The target is a PatG domain-containing protein from Streptomycetaceae, possibly a single domain of the full protein.

Target sequence: MTDDQLPNDPGSGPPPYVYALGRIDFRFPSTGVEKEFAQTIGRTRTANLTDRQALCEILAKPENRYLVRELTFVLTIRGTDTYILEPDDPRDFDLLADAVRPRPQPDDLDVVIGHRAACPTGGGCDGRALPVVRFSQIYSFDSDSLIGALEKPEDVSGEQFDAAAKELLARIMLVADNTGAAPEHRAINYLAVRCPSVYRRTFEAYRDESSLSSIEVRPSPVSQTRLVMNVVFAYTQRTTGVTDKHLFPVDATERYPYLQGSPQPYYDH

The site combines a loop rich in tyrosine (Tyr256, Tyr258), a helical patch around Arg194 and Pro196, and a hydrophobic surface including Tyr139, Phe141 and Leu146. A 77-residue minibinder meets it with two helices and the loop that follows them.

Starting binder: HRAMSPEEAEERYIILVMMYQFLRQLLRALEASGGSDSEEIEAIRRAIEKLEAMLESGDFPPFFKVRNRDSRERRRR

A model of the two together, with the target as the first chain:
Amino acid sequence: MTDDQLPNDPGSGPPPYVYALGRIDFRFPSTGVEKEFAQTIGRTRTANLTDRQALCEILAKPENRYLVRELTFVLTIRGTDTYILEPDDPRDFDLLADAVRPRPQPDDLDVVIGHRAACPTGGGCDGRALPVVRFSQIYSFDSDSLIGALEKPEDVSGEQFDAAAKELLARIMLVADNTGAAPEHRAINYLAVRCPSVYRRTFEAYRDESSLSSIEVRPSPVSQTRLVMNVVFAYTQRTTGVTDKHLFPVDATERYPYLQGSPQPYYDH
Amino acid sequence: HRAMSPEEAEERYIILVMMYQFLRQLLRALEASGGSDSEEIEAIRRAIEKLEAMLESGDFPPFFKVRNRDSRERRRR
């Protein structure tokens, strides 16, 4: 056993950092709050809008902004409420309201960067004890916006380009238990949203008739003071079965992970 | 002639993040060693504050140009 595993010692380690991919949404903390919103929607309803769209429209008006504070905001990961979200700066509650989309789409994504705070007993939505993340940054986008910002290689069709990028992003999102709390997860989530090179490598593999076959993450032994994650992407050629691997070293020691060195070919021992 | 490539933009961001986070780690180590009144500690604190402001200013957005303060802007139409 190690002292690192004993939560009774609040100064024994860094804050539990979170770098999470999911969708920001809201919940009503009580049936009383839910009824209050339902009445407001009923008085102001627009025949062309769903209840969600009407709520988003109501919250956008300055006279209704106080209602934002009555909602509980969550990050859902793969359909599961995972974190309660609170901003470090109280003025950033409006960013949460703005991140909730009136017409959600399957490829909508939100990034939440912060740290997990202690969840008081019984705190959270409707008495559920969800961890609270105090965020310093959120980013909202969709996969088309991310792909549109990448440089498409010559002679790659737009369909091929889109498919490769969406597959990489989906594979990262589907890594088991990826709540963005473990350093392995923070590293791959960082690569998904801030590393154009991982997309370029994947396009090059697809051009060579290879496809992404695995993502593996292991701690690197290169530093005693930094937590470097070796993220290894394997690409297997469809006709030969030959697998080429590429390593992306990510320093995930603190709140903001970063690519620690140039990506390089990786060879198994 | 050309706008900065996504890779160039991310390289600048990485340098800023490295400087900010290494200085924070250095500050923690110096404070733990008992050097509480050093002019060096105060200079490091001010450098950290400046770097933090740069990270939060939106001058170094992600390559898809999403800012943490304005999540309503979609990059389409």

All structures here are modelled, and every effect on binding is a computed judgement of the interface, not a measurement. Each design is compared with the incumbent, the best so far. Mutations are always in the binder, and the partners listed for a binder residue belong to the target.

Q: Phe64, in the binder's loop, rests against Phe141, Leu146 and Val193. What does Phe64Ser do?

A: The prediction comes out about level, so the starting design stays. Ser64 only grazes the hydrophobic surface, the pose shifts, and binder Glu10 gains a hydrogen bond to Tyr190. That adjustment may offset the loss of the ring.

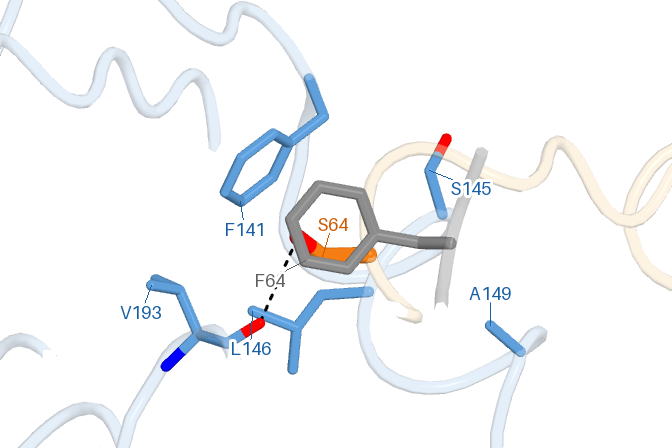
Phe64Ser near target Phe141, Leu146 and Val193, with the old side chain gray, the new one orange and target residues blue. These views use one predicted model apiece and draw its polar contacts as dashes; some don't hold up in repeat predictions, and the text doesn't count them.

Q: In the first helix, Glu7 touches Pro196 and forms a salt bridge with Arg200, though it lies near the like-charged Glu151. Tyr13 lies against Arg194. How do Glu7Gln and Tyr13Ala fare together?

A: They come out far behind in the prediction and are dropped. The model cannot place this binder with confidence, so its contacts are unknown. Losing the charge pair, the aromatic packing or both could be responsible.

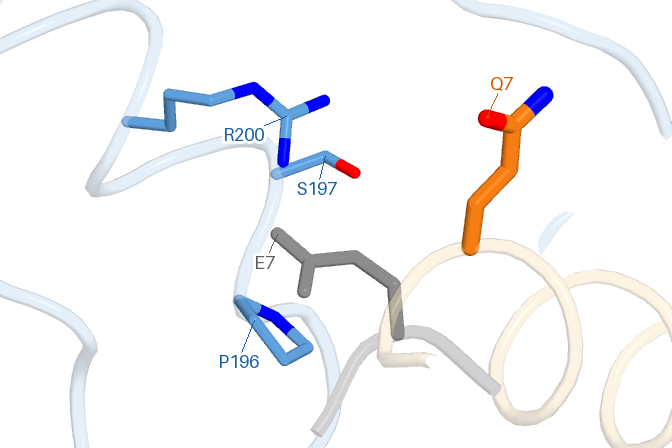
Glu7Gln overlaid on the earlier pose, near target Pro196 and Arg200.

Q: Ile14 in the first helix contacts Tyr258 and Leu259, while Arg67 in the loop has no consistent partner. What follows from Ile14Met with Arg67Lys?

A: The pair falls behind in the prediction. Met14 just brushes Tyr190 and Leu259, Lys67 brushes Ser140, and binder Pro6 and Glu10 both leave Pro196. The start of the helix may sit less well, although neither mutation is isolated here.

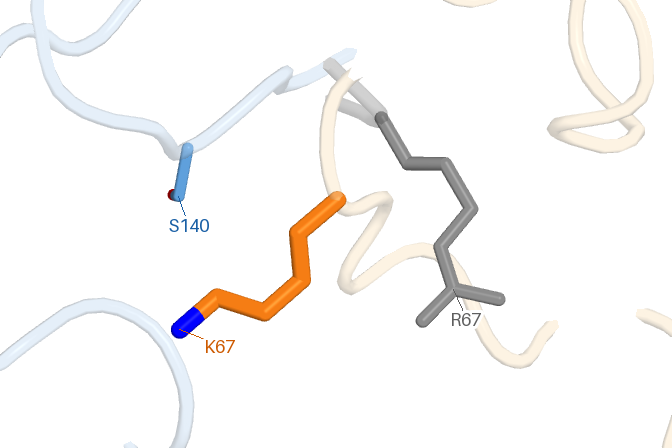
Arg67Lys beside target Ser140, with the earlier binder overlaid on the new pose.

Q: Gln21, further along the first helix, touches Glu254 and hydrogen-bonds to the backbone of Tyr256. What about Gln21Ser?

A: This design comes out far ahead in the prediction and becomes the incumbent. Ser21 still touches Glu254 and now hydrogen-bonds to Arg226, while binder Arg24 also reaches Glu254. A short polar side chain probably lets the helix settle closer to these target loops.

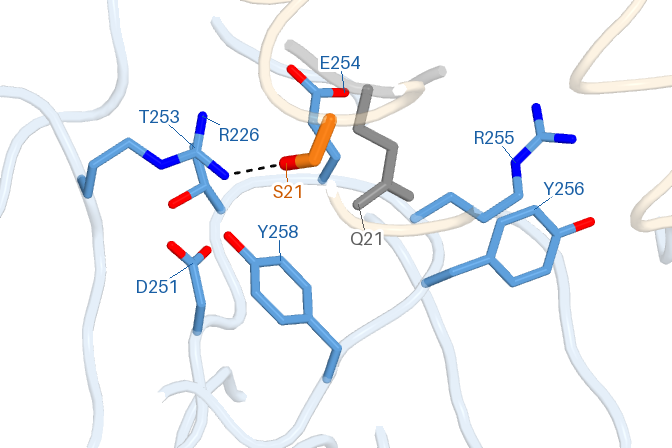
Gln21Ser among target Arg226, Glu254, Tyr256 and Tyr258.

Q: Glu10 touches Pro196 and forms a salt bridge with Arg194, and Met18 lies on Tyr258. Both are in the first helix. How does Glu10His with Met18Arg compare?

A: The prediction puts it ahead, and both mutations join Ser21 in the incumbent. His10 hydrogen-bonds to Tyr190 and fits against Arg194, Cys195, Pro196 and Leu259. Arg18 stays on Tyr258 and adds a hydrogen bond to the Gln260 backbone. Binder Tyr13 also gains contacts with Tyr190 and the Pro257 backbone. Side chains that both pack and hydrogen-bond seem to repay the lost salt bridge, but the credit cannot be divided between them.

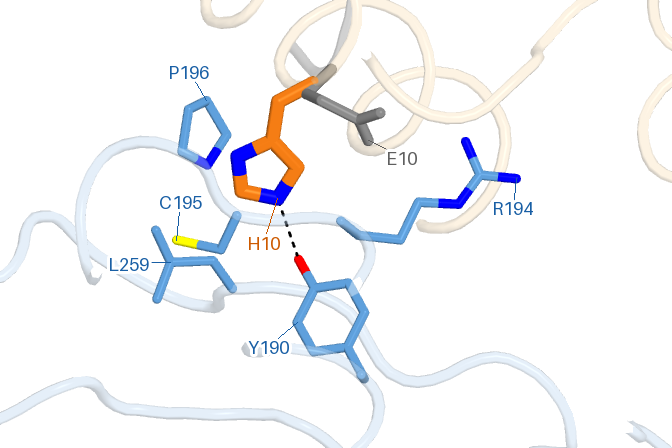
Glu10His beside target Tyr190, Arg194, Pro196 and Leu259.

Q: Pro61, in the loop, hydrogen-bonds to Arg194 through its backbone. Does Pro61Asp matter?

A: Predicted binding hardly moves, and the incumbent stays. Asp61 makes the same bond, which probably explains the tolerance, since a backbone contact needs no particular side chain.

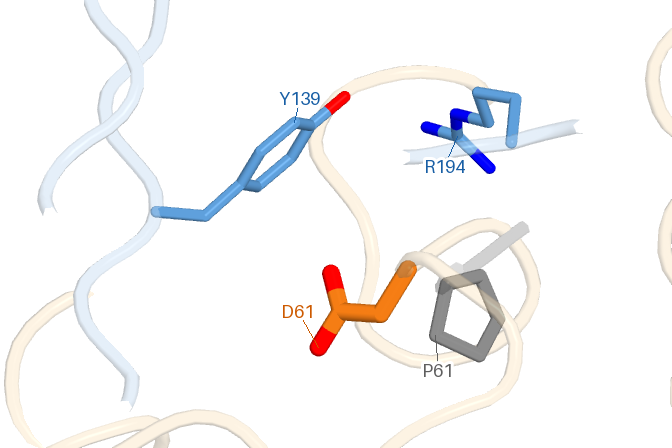
Pro61Asp near target Tyr139 and Arg194.

Q: In the first helix, Ser21 hydrogen-bonds to Arg226, and Arg24 forms a salt bridge with Glu254 and a hydrogen bond to target Tyr17. What happens with Ser21Lys and Arg24His?

A: The design comes out behind in the prediction. Lys21 hydrogen-bonds to Tyr258 but brings a positive charge close to Arg226, and His24 merely touches target Leu6. Binder Gln25 and Arg28 lose their polar contacts too. Charge repulsion and the broken salt bridges to Glu254 are both plausible causes.

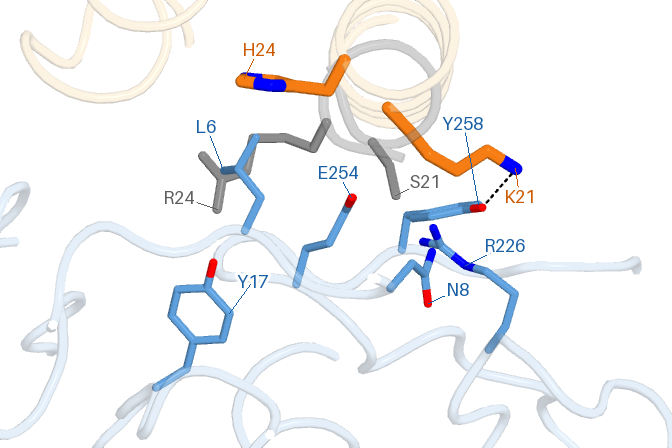
Ser21Lys and Arg24His with target Leu6, Tyr17, Arg226, Glu254 and Tyr258.

Q: Binder Val17, in the first helix, contacts Tyr256 and Tyr258. Leu55, in the second, lies on Tyr256 and hydrogen-bonds through its backbone to Gln137. Where do Val17Phe and Leu55Met land?

A: They land far behind in the prediction. Both new side chains keep the tyrosine contacts, but the Gln137 bond goes, and binder Glu7, Ile14 and Asn68 lose contacts. The bulky phenylalanine may push the helix out of place, though the methionine could contribute.

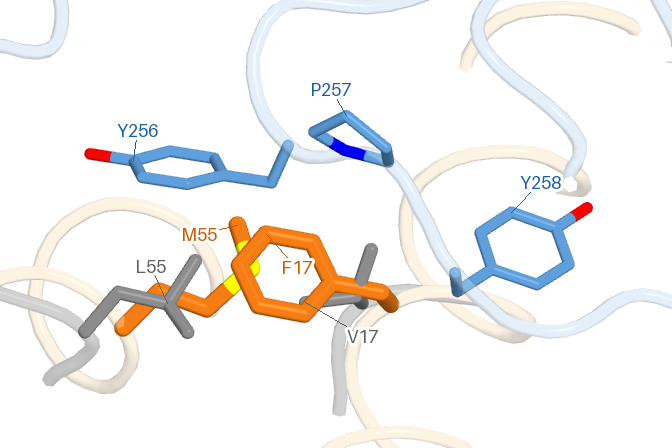
Val17Phe and Leu55Met around target Tyr256, Pro257 and Tyr258.

Q: Asn68, in the loop, touches Asp98 and hydrogen-bonds to its backbone. What is the effect of Asn68Ser?

A: The prediction is essentially unchanged, and the mutation is not kept. Ser68 has no lasting partner, and binder Ser71 and Arg75 lose hydrogen bonds to Asp98 and Arg91. This edge of the interface appears to contribute little.

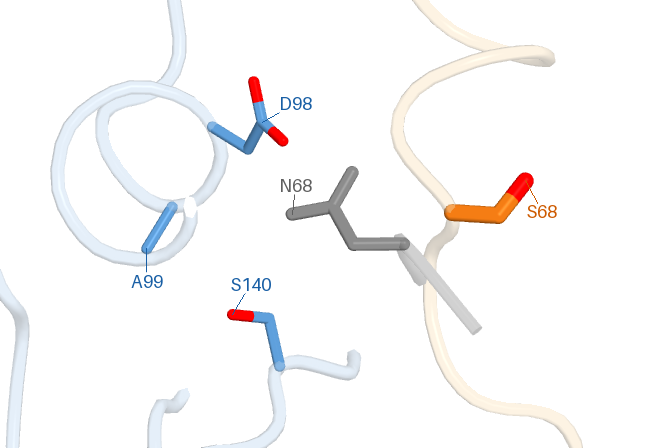
Asn68Ser near target Asp98, Ala99 and Ser140.

Q: Pro6, early in the first helix, sits on Pro196, and Lys65 in the loop grazes Phe141 and Ser145. How do Pro6Arg and Lys65Tyr do?

A: They come out behind the incumbent in the prediction. Arg6 finds no stable partner, and Tyr65 makes only glancing contact. Binder Glu7 loses Pro196 and Arg200, and His10 loses its bond to Tyr190. A long, positive side chain may unsettle this end of the helix, but the tyrosine cannot be ruled out.

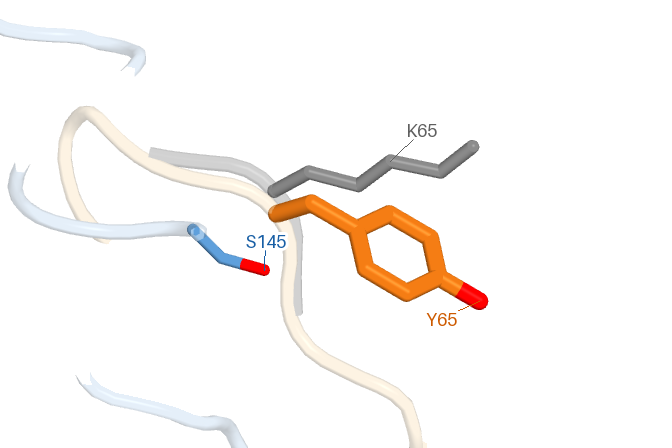
Lys65Tyr beside target Ser145.

Q: Binder Val17 lies against Tyr256 and Tyr258. What does Val17Ala bring?

A: It draws level in the prediction, leaving the incumbent in place. Ala17 touches only Tyr258, while binder His10, Tyr13 and Ile14 gain packing nearby. Read alongside the phenylalanine design, this suggests that the position accepts less bulk more readily than more.

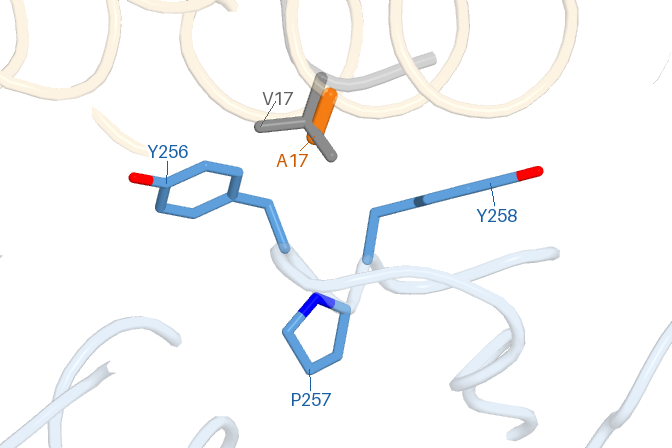
Val17Ala beside target Tyr256, Pro257 and Tyr258.

Q: Pro6 contacts Pro196, and Ile14 contacts Tyr258. What comes of Pro6Ala with Ile14Thr?

A: The prediction shows no real difference, and neither is kept. Ala6 still reaches Pro196. Thr14 only skims Tyr190 and Leu259, while binder Ser21 picks up Tyr258. The isoleucine's packing seems dispensable in this setting.

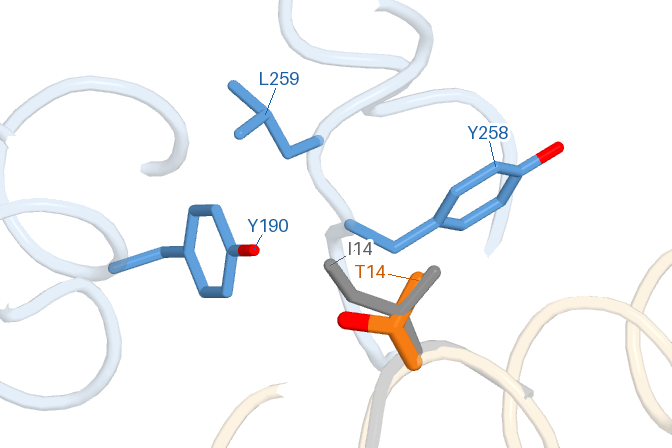
Ile14Thr near target Tyr190, Tyr258 and Leu259.

Q: Pro6 rests on Pro196. What does Pro6Ala do alone?

A: It ties with the incumbent in the prediction and is set aside. Ala6 preserves the contact, so a small nonpolar side chain is apparently enough. The tie also implies that Ile14Thr had little effect in the previous design.

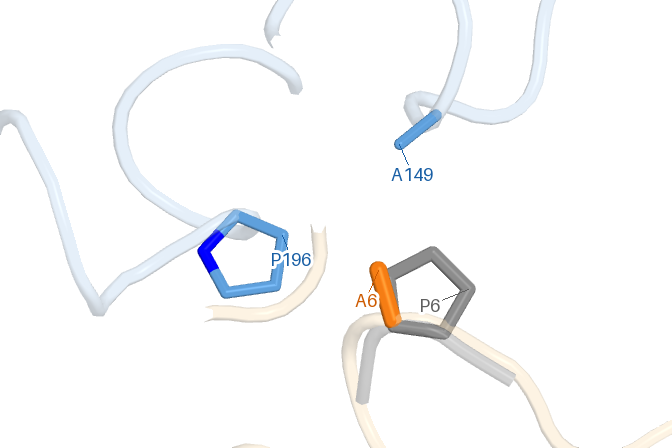
Pro6Ala near target Ala149 and Pro196.

Q: His10 hydrogen-bonds to Tyr190 and fits against Arg194, Cys195, Pro196 and Leu259, while Asn68 binds Asp98. How does His10Asn with Asn68Ser compare?

A: This design comes out behind in the prediction. Asn10 touches Pro196 and bonds to the Arg194 backbone but loses the other partners, and Ser68 again has none. Binder Tyr13 also lets go of Tyr190 and Pro257. Because Asn68Ser was neutral alone, the missing histidine is the likely cause: its ring probably fills this spot better than a small amide.

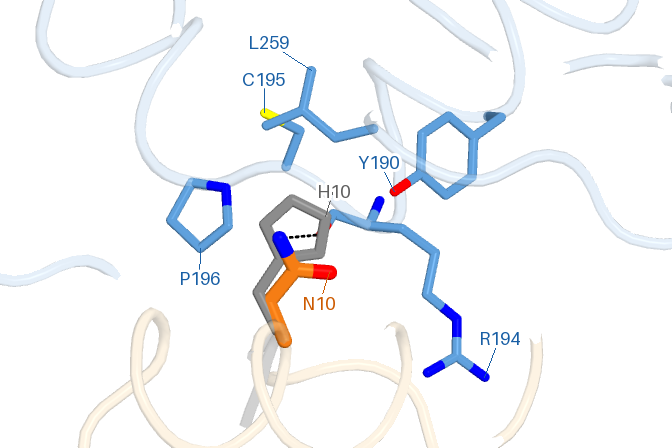
His10Asn among target Tyr190, Arg194, Pro196 and Leu259.

Q: In the incumbent, loop residue Arg67 hydrogen-bonds to the backbones of Asp98 and Ala99, lies against the like-charged Arg101, and pairs backbone to backbone with Ser140. What does Arg67Lys do alone?

A: The two come out even in the prediction, so arginine stays. Lys67 loses the Asp98 and Ala99 bonds but keeps the Ser140 pairing, which may matter more. This hints that Ile14Met caused the earlier setback, although that was on a different incumbent.

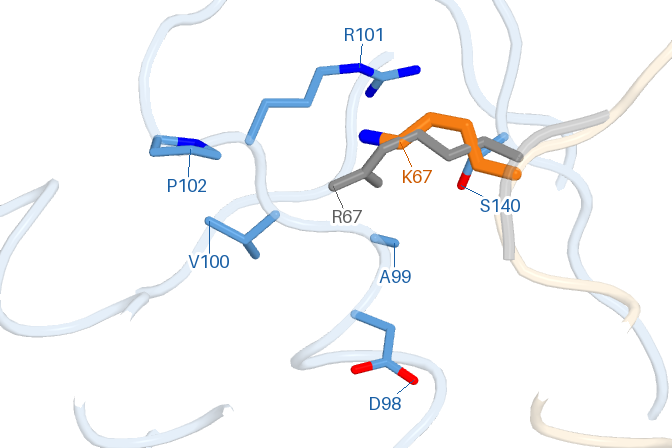
Arg67Lys near target Asp98, Ala99, Arg101 and Ser140.

The best design carries Glu10His, Met18Arg and Gln21Ser. It comes out far ahead of the start in the prediction, with a confidently modelled interface.

Final binder: HRAMSPEEAHERYIILVRMYSFLRQLLRALEASGGSDSEEIEAIRRAIEKLEAMLESGDFPPFFKVRNRDSRERRRR

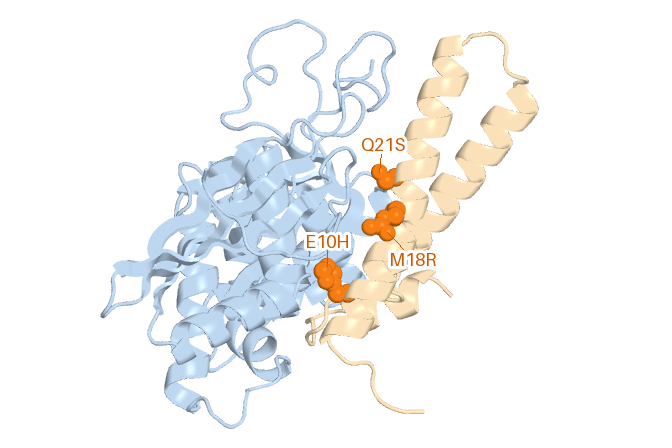
The final complex, with the target pale blue, the binder pale orange and the mutated side chains as orange spheres.

The predictions favor an interface carried by the binder's first helix. They favor a small polar residue at 21 facing target Arg226, histidine at 10 between Tyr190 and Pro196, and compact side chains at 6 and 17. Arg18 on Tyr258, Arg24 by Glu254, Glu7 by Arg200 and Tyr13 on Arg194 look worth keeping, though each was changed only alongside another mutation.

In the binder's loop, Phe63 covers the hydrophobic surface around Leu146 but is untested, while 61, 64, 67 and 68 each tolerate the substitution tried. The predictions discourage removing Glu7 and Tyr13 together or replacing His10 with asparagine. On the evidence of paired mutations, they also argue against a bulky ring at 17, methionine at 14, and long positive side chains at 6 or 21.